# A nanobody against a Prevotella DUF3836 protein

An arginine sits among the tyrosines of a β-sheet in the target, a DUF3836 domain-containing protein from Prevotella, placing a positive charge on an aromatic surface. The binder is a nanobody whose CDR3 loop lies across this sheet.

Target sequence: MKKFVFATLMCVAAMSAKAQVLTSETVNNVYEAVSNKADGDYYYNAERKGKDITTMYVYQKATNSKGDITLKPYLKYEYDYALDGTLKNRVAYRWNDSHSDWECTARYDYTLTDNNYFAEFSRYNQKANRFDLPLDRMVYTLKDSINHVICYHRDRPSASFQLVSETAVKEPFVLLAKK

Starting nanobody: QVQLVESGGGSVQAGGSLRLSCAASGNTSIIGVMGWFRQAPGKEREGVAALSTGSGSTYYADSVKGRFTVSLDNAKNTVYLQMNSLKPEDTALYYCAAIDLLALLLSLSTGSYDYWGQGTQVTVSA

Predicted starting complex, target first:
Amino acid sequence: MKKFVFATLMCVAAMSAKAQVLTSETVNNVYEAVSNKADGDYYYNAERKGKDITTMYVYQKATNSKGDITLKPYLKYEYDYALDGTLKNRVAYRWNDSHSDWECTARYDYTLTDNNYFAEFSRYNQKANRFDLPLDRMVYTLKDSINHVICYHRDRPSASFQLVSETAVKEPFVLLAKK
Amino acid sequence: QVQLVESGGGSVQAGGSLRLSCAASGNTSIIGVMGWFRQAPGKEREGVAALSTGSGSTYYADSVKGRFTVSLDNAKNTVYLQMNSLKPEDTALYYCAAIDLLALLLSLSTGSYDYWGQGTQVTVSA
């Protein structure tokens, strides 16, 4: 007899201000959360190297005129990790129906230093066939003995960043991969 | 799966207020950022406000700063957009959207968002 595995109490901390450095385990937890729910509008699949997810595929479920469930490619993510298991970057792709192929759209870069955690978002420039300079930046840092999340934006790669948010938070970043 | 359902749209005179709600259901533990977008007739969809569920950070479009407030009710997995001092230019179809918890970045760019609601209409008469 199969044991019931209830995912009903995956440890969902209240959506609180606990900051955590992203790791291979973070990516695995996202995949487990989304792939264990059979009743959603999306189907998820992953490719792995060892324990690490290197590629995640997202498909849209659709119902045809006969009531059959079909799967349409939707999003793809590629992940790259440091040796200590921290997430270095995520490359995002969207399915292009007209070309029946994946189209690169964006890159997320994550950097951990001794006292700061950085995240940057860059769009893929289709014409130049490369990523532009970042348009968005998050900095988690200690400022005047208070932890801050500081977010910046610019409208184009040639512009200066402008501060768009600064939030004082009580909790330092926690590195989960060392466990 | 993340499912997003907007509500609270309607008609109001200029200077009035409305509060939009976005109820998230399904795999809500993986949501890292919630955003509000709008699309007026004949215009491109544009970002209005965003909120990080982790840090509580908020980001507003210049056109709505000081008038609109985004907030989160963790217990209900619901994000609100309080819209005050409404103008006819605020007339649009308003969408809720979300990014997974791996996105640490606040964004008002449509291309950054993975999950979208159906939209709720807001109409502001002169």

Residues are numbered sequentially along each chain, without an antibody numbering scheme. All structures are computed, and each change in binding is a prediction model's judgement of the interface, not a measurement. Every candidate is made from, and compared with, the best design so far, called the parent.

## CDR3 and the target's arginines

The first candidate carries L102D and S109L, and the predicted effect is strongly negative. In the parent, L102 rests against target L22 and V30, while S109 hydrogen-bonds to target R123. The edits put a charge at a hydrophobic contact and remove a hydroxyl, and either could explain why the model finds no reliable pose.

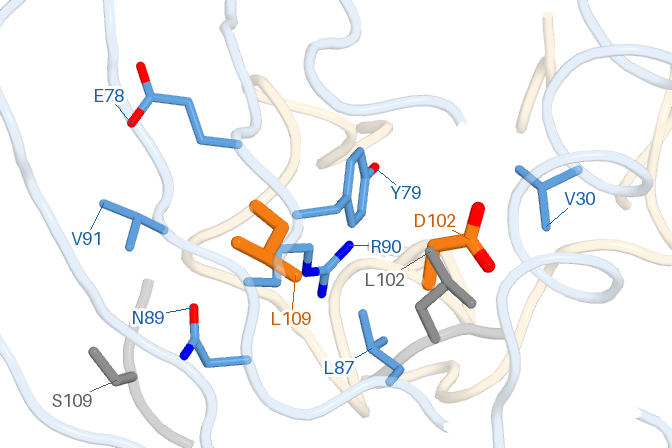
L102D and S109L laid onto the parent's pose near target V30, Y79 and R90, with old side chains gray, new ones orange and target residues blue. Only one of the repeated predictions is pictured each time, with dashes for its possible hydrogen bonds; the discussion ignores those that don't recur across predictions.

D100S with S109P is predicted to impair binding severely. Serine cannot replace the salt bridge from D100 to target R90, and proline restricts the backbone while giving up the hydrogen bond to target R123. The complex becomes too uncertain to reveal new contacts.

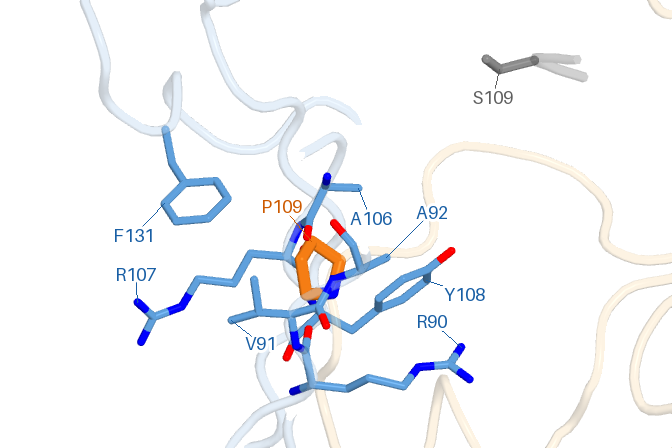
S109P laid onto the parent's pose, with target R90, A106 and Y108.

## CDR2 and the neighbouring strands

G54F, S57F and Y59L make a much poorer predicted binder, with no dependable placement. G54 has no steady partner, but S57 hydrogen-bonds to target T167 and Y59 lies against target H153 and V164. Losing the hydroxyl, shrinking the tyrosine or crowding the loop with new rings could each be responsible.

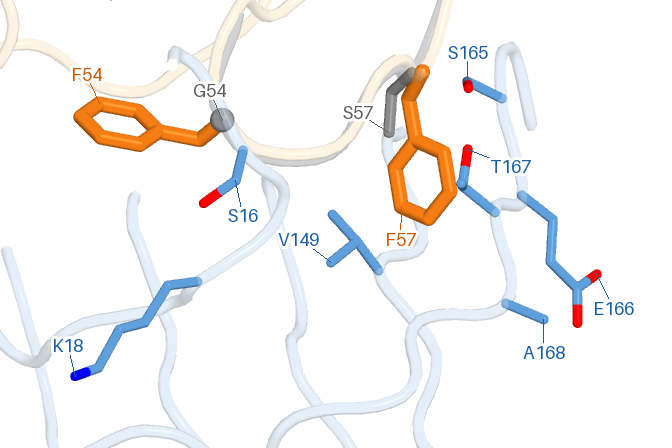
G54F and S57F laid onto the parent's pose beside target V149, S165 and T167.

## The ends of CDR3

With D100F and S112D, the nanobody is far less likely to bind, by the model, and its position is unresolved. Phenylalanine removes the charge paired with target R90, while aspartate adds one where S112 grazes target Y108 and F121. Both are plausible mismatches.

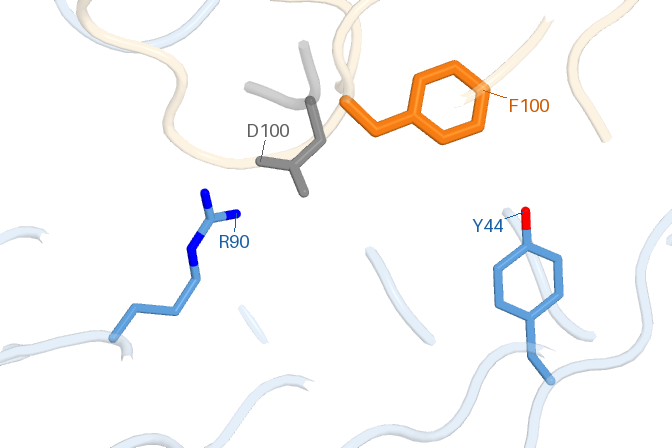
D100F with target Y44 and R90.

## CDR1 against the helix

N27Q with S57H is predicted to be very harmful. N27 hydrogen-bonds to the backbone of target A33 and touches target V34 and K37. Glutamine holds the same amide farther out, and histidine is bulkier than the serine facing target T167. Fit may suffer at either site, but no credible pose shows which.

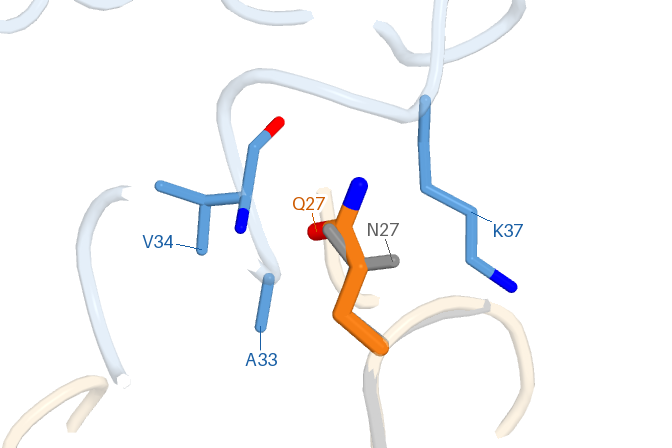
N27Q laid onto the parent's pose at target A33, V34 and K37.

The predicted effect of N27V and S107A is also strongly negative, again without a settled pose. Valine has no side-chain group to bond with the backbone of target A33. S107 only brushes target D136, so the asparagine is the likelier loss, though the edits are not separated.

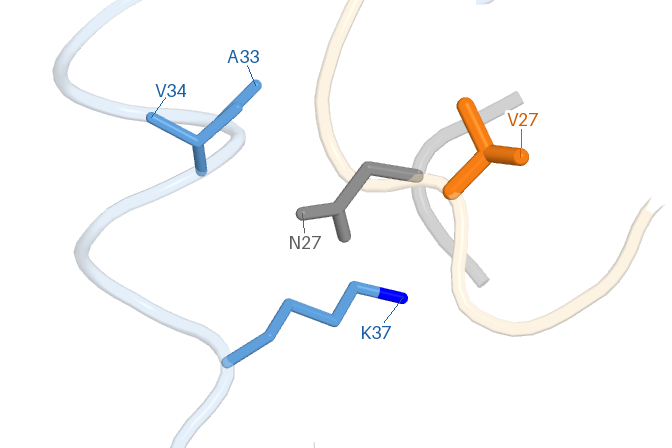
N27V laid onto the parent's pose at target A33, V34 and K37.

## The aromatic face and its surroundings

L105F with G111E is predicted to improve binding, and this candidate becomes the parent. F105 keeps the leucine's neighbours, including target Y108, A119 and F121, and offers a ring to an aromatic patch. E111 forms a salt bridge with target R123, where glycine had no steady contact. Either may drive the gain. The pose also shifts, parting L102 from target V30 and D114 from target Y74 and L75.

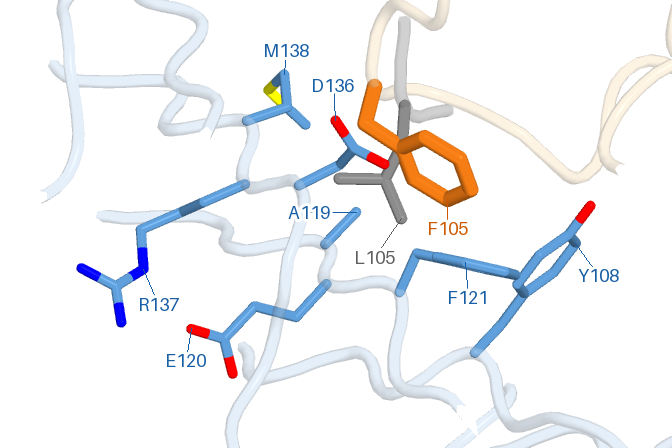
L105F among target Y108, A119, F121 and M138.

I30V and T53E give a poorer predicted binder. The nanobody's I30 nestles against target V30 and A33, which the shorter valine scarcely reaches. Position 53 finds no steady partner before or after, so looser packing on the helix is the more visible explanation.

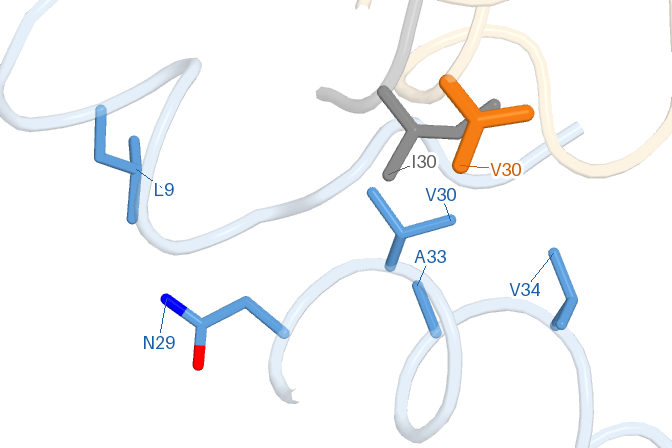
I30V facing target V30, A33 and V34.

I99V with D100E is predicted to impair binding greatly, leaving no trustworthy pose. In this parent, I99 only skims target Y108, and D100 only skims target V30 and R90. Such light contacts do not explain so large an effect from conservative edits.

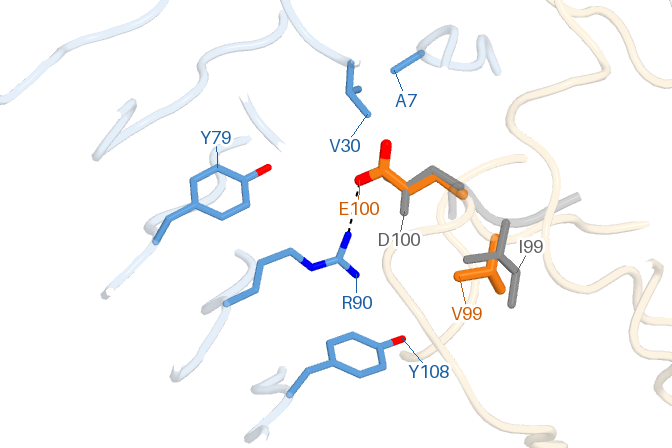
D100E and I99V near target V30, R90 and Y108.

For G54M, S107T and S112A, the predicted effect is positive, and all are carried forward. T107 packs against and hydrogen-bonds to target D136, which serine hardly reached. A112 settles on target F121, with its backbone bonded to target Y108, while M54 just brushes hydrophobic residues such as target L9 and F173. Elsewhere, L104 trades target A119 and M138 for target Y140, and Y59 gains a hydrogen bond to target H153. A closer-seated CDR3 may account for the gain.

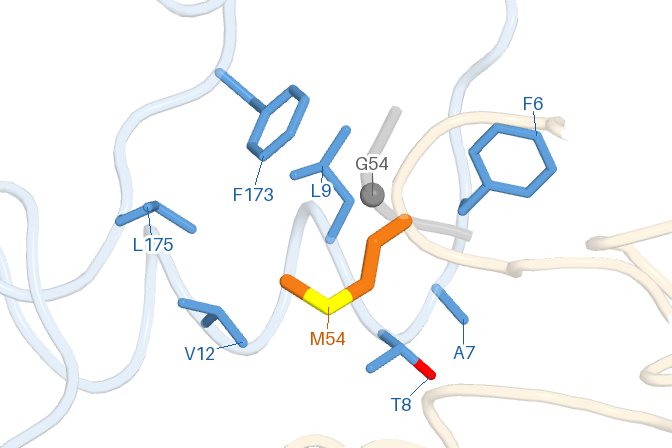
G54M near target L9, V12, F173 and L175.

## Where CDR1 and CDR3 meet the helix and sheet

I31S with L101R is far less likely to bind, by the model, which cannot place it with confidence. I31 has no steady target contact, but L101 leans on target V30. Arginine brings a long, charged side chain to that nonpolar spot, a possible cause of the loss.

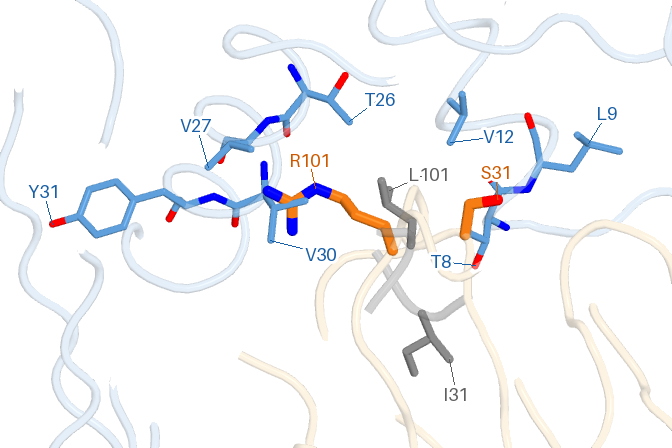
L101R and I31S laid onto the parent's pose near target T26, V27 and V30.

N27T and F105W are predicted to be very harmful together. T27 still touches target A33 but loses the hydrogen bond to its backbone. W105 keeps target Y108 and F121, exchanging target A119 and E120 for Y110 and M138. The lost bond or the larger ring's altered fit may be the cost.

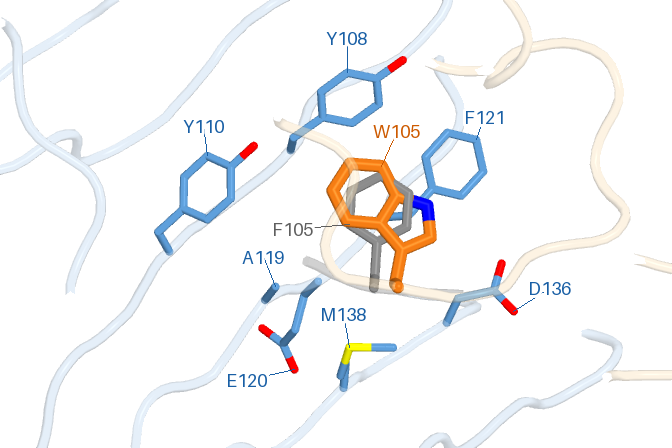
F105W among target Y108, Y110, F121 and M138.

N27W, I30L and E111Y yield a much poorer predicted binder. W27 spreads over target A33, V34 and K37 without the backbone hydrogen bond, and L30 stays on target A33. Y111 hydrogen-bonds to target R123 but cannot pair with its charge. The pose shifts, and the nanobody's Q1 leaves target G40 and Y42. Added packing apparently does not repay the lost polar contacts.

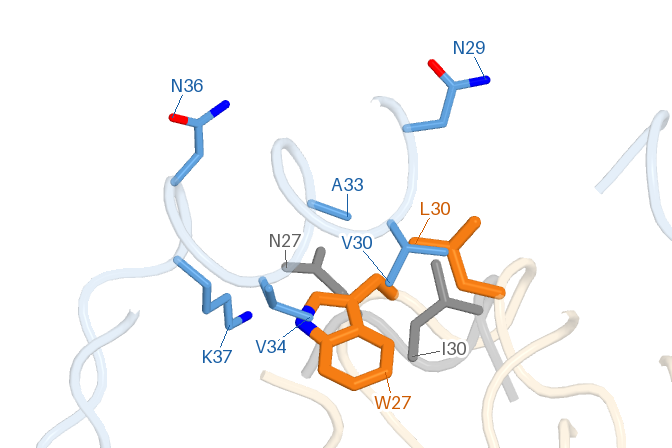
N27W and I30L beside target A33, V34 and K37.

The predicted effect of G32S, G56Y and L102P is negative. S32 barely reaches target A7, and Y56 finds no steady partner. P102 keeps the backbone hydrogen bond to target Y110 but moves from target L22, T26 and V27 to L87, R90 and Y108. D100 and L101 both lose target V30, suggesting a less favorable seat for the loop, though replacing the glycines may also matter.

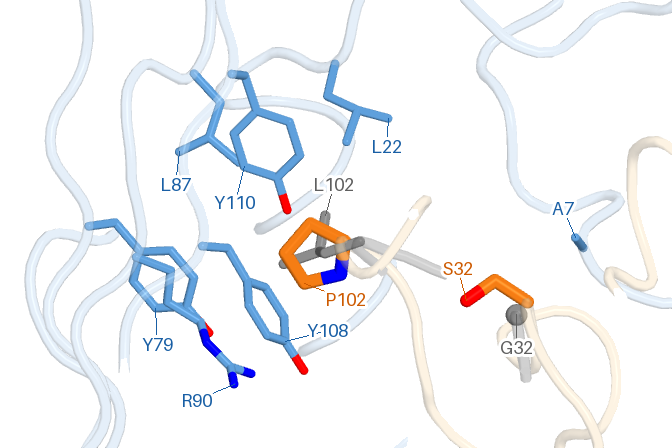
L102P and G32S with target A7, L22, R90 and Y110.

## Across the sheet from CDR2 to CDR3

S57E with L102T is predicted to be harmless but no help, so the parent stays. E57 keeps the hydrogen bond to target T167, adds one to target S165 and touches target V149. T102 retains the backbone bond to target Y110 but loses leucine's packing. Gain and loss may cancel, or both may be small.

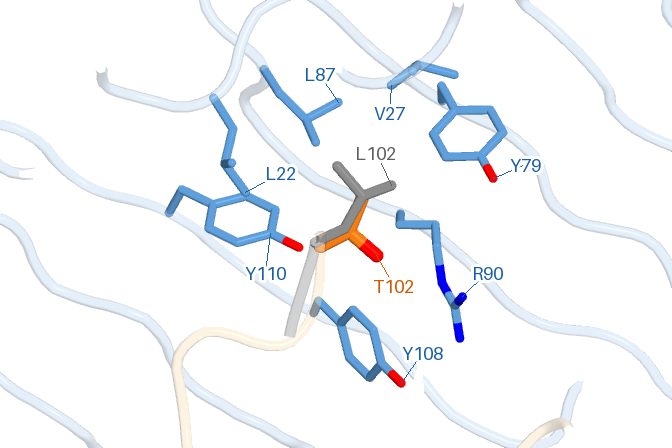
L102T near target L22, V27 and Y110.

L104P with E111Y is predicted to impair binding severely, and no firm pose emerges. L104 fits against target L22, Y117 and Y140, with a backbone hydrogen bond to the last. Proline reaches less far and lacks a backbone NH, while tyrosine again removes the salt bridge to target R123.

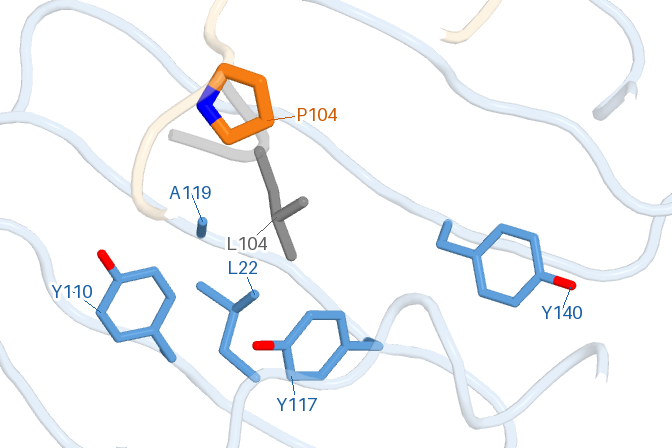
L104P among target L22, Y117 and Y140.

S57D and Y113S make the nanobody far less likely to bind, by the model, and leave its placement uncertain. S57 bonds to target T167, and since glutamate is tolerated there, charge alone is an unlikely cause. Y113 has no steady target contact but might support the loop. The contacts do not settle the matter.

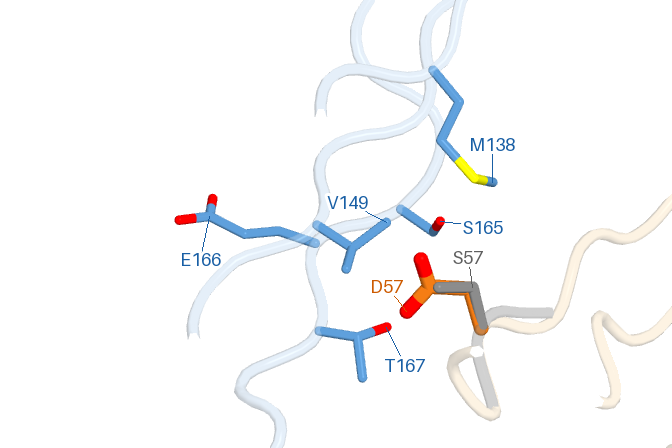
S57D laid onto the parent's pose beside target V149, S165 and T167.

L101P with S109Y is predicted to be helpful, and both edits are kept. P101 retains only a light touch on target V30, which L102 regains. Y109 gives up serine's hydrogen bond to target R123 but packs against target F121, R123, L135 and H153. A broad ring plausibly suits this patch, although proline may also help by shaping the loop.

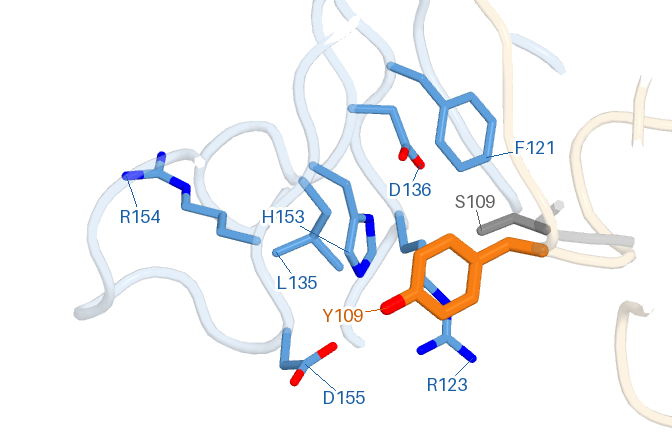
S109Y among target F121, R123, L135 and H153.

## The whole interface

The best design combines G54M, L101P, L105F, S107T, S109Y, G111E and S112A. It is a far better predicted binder than the start, and the model is confident in its interface.

Final nanobody: QVQLVESGGGSVQAGGSLRLSCAASGNTSIIGVMGWFRQAPGKEREGVAALSTMSGSTYYADSVKGRFTVSLDNAKNTVYLQMNSLKPEDTALYYCAAIDPLALFLTLYTEAYDYWGQGTQVTVSA

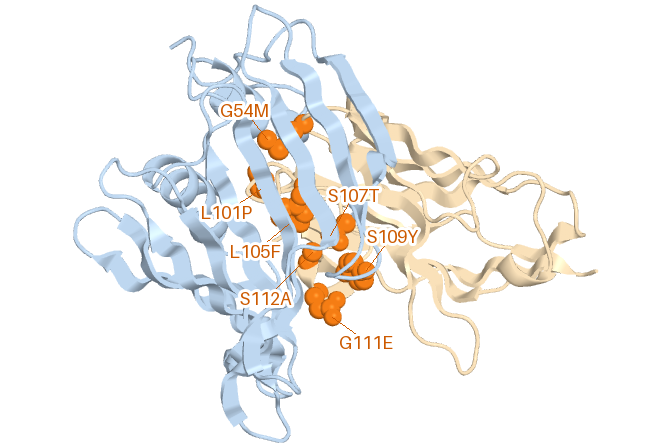
The final complex, with the target pale blue, the nanobody pale orange and side chains that differ from the start as orange spheres.

Because every candidate combines edits, the preferences at single positions are inferences. The predictions favor a CDR3 that covers the target's aromatic sheet with L104, F105 and Y109, alongside a small A112 and a T107 bonded to target D136. They also favor acidic partners for the target's arginines: D100 for R90 and E111 for R123.

At the margins, the favored nanobody keeps N27 and I30 against the helix bearing target A33, Y59 against target H153, and serine or glutamate at 57 to bond with target T167. Position 102 appears to accept leucine or threonine, both with a backbone bond to target Y110.

The predictions discourage replacing N27 or D100, even with similar residues, and putting tyrosine at 111. Arginine at 101, aspartate at 102 and tryptophan at 105 also accompany large predicted losses. Proline depends on position, appearing in a predicted gain at 101 but in losses at 102, 104 and 109.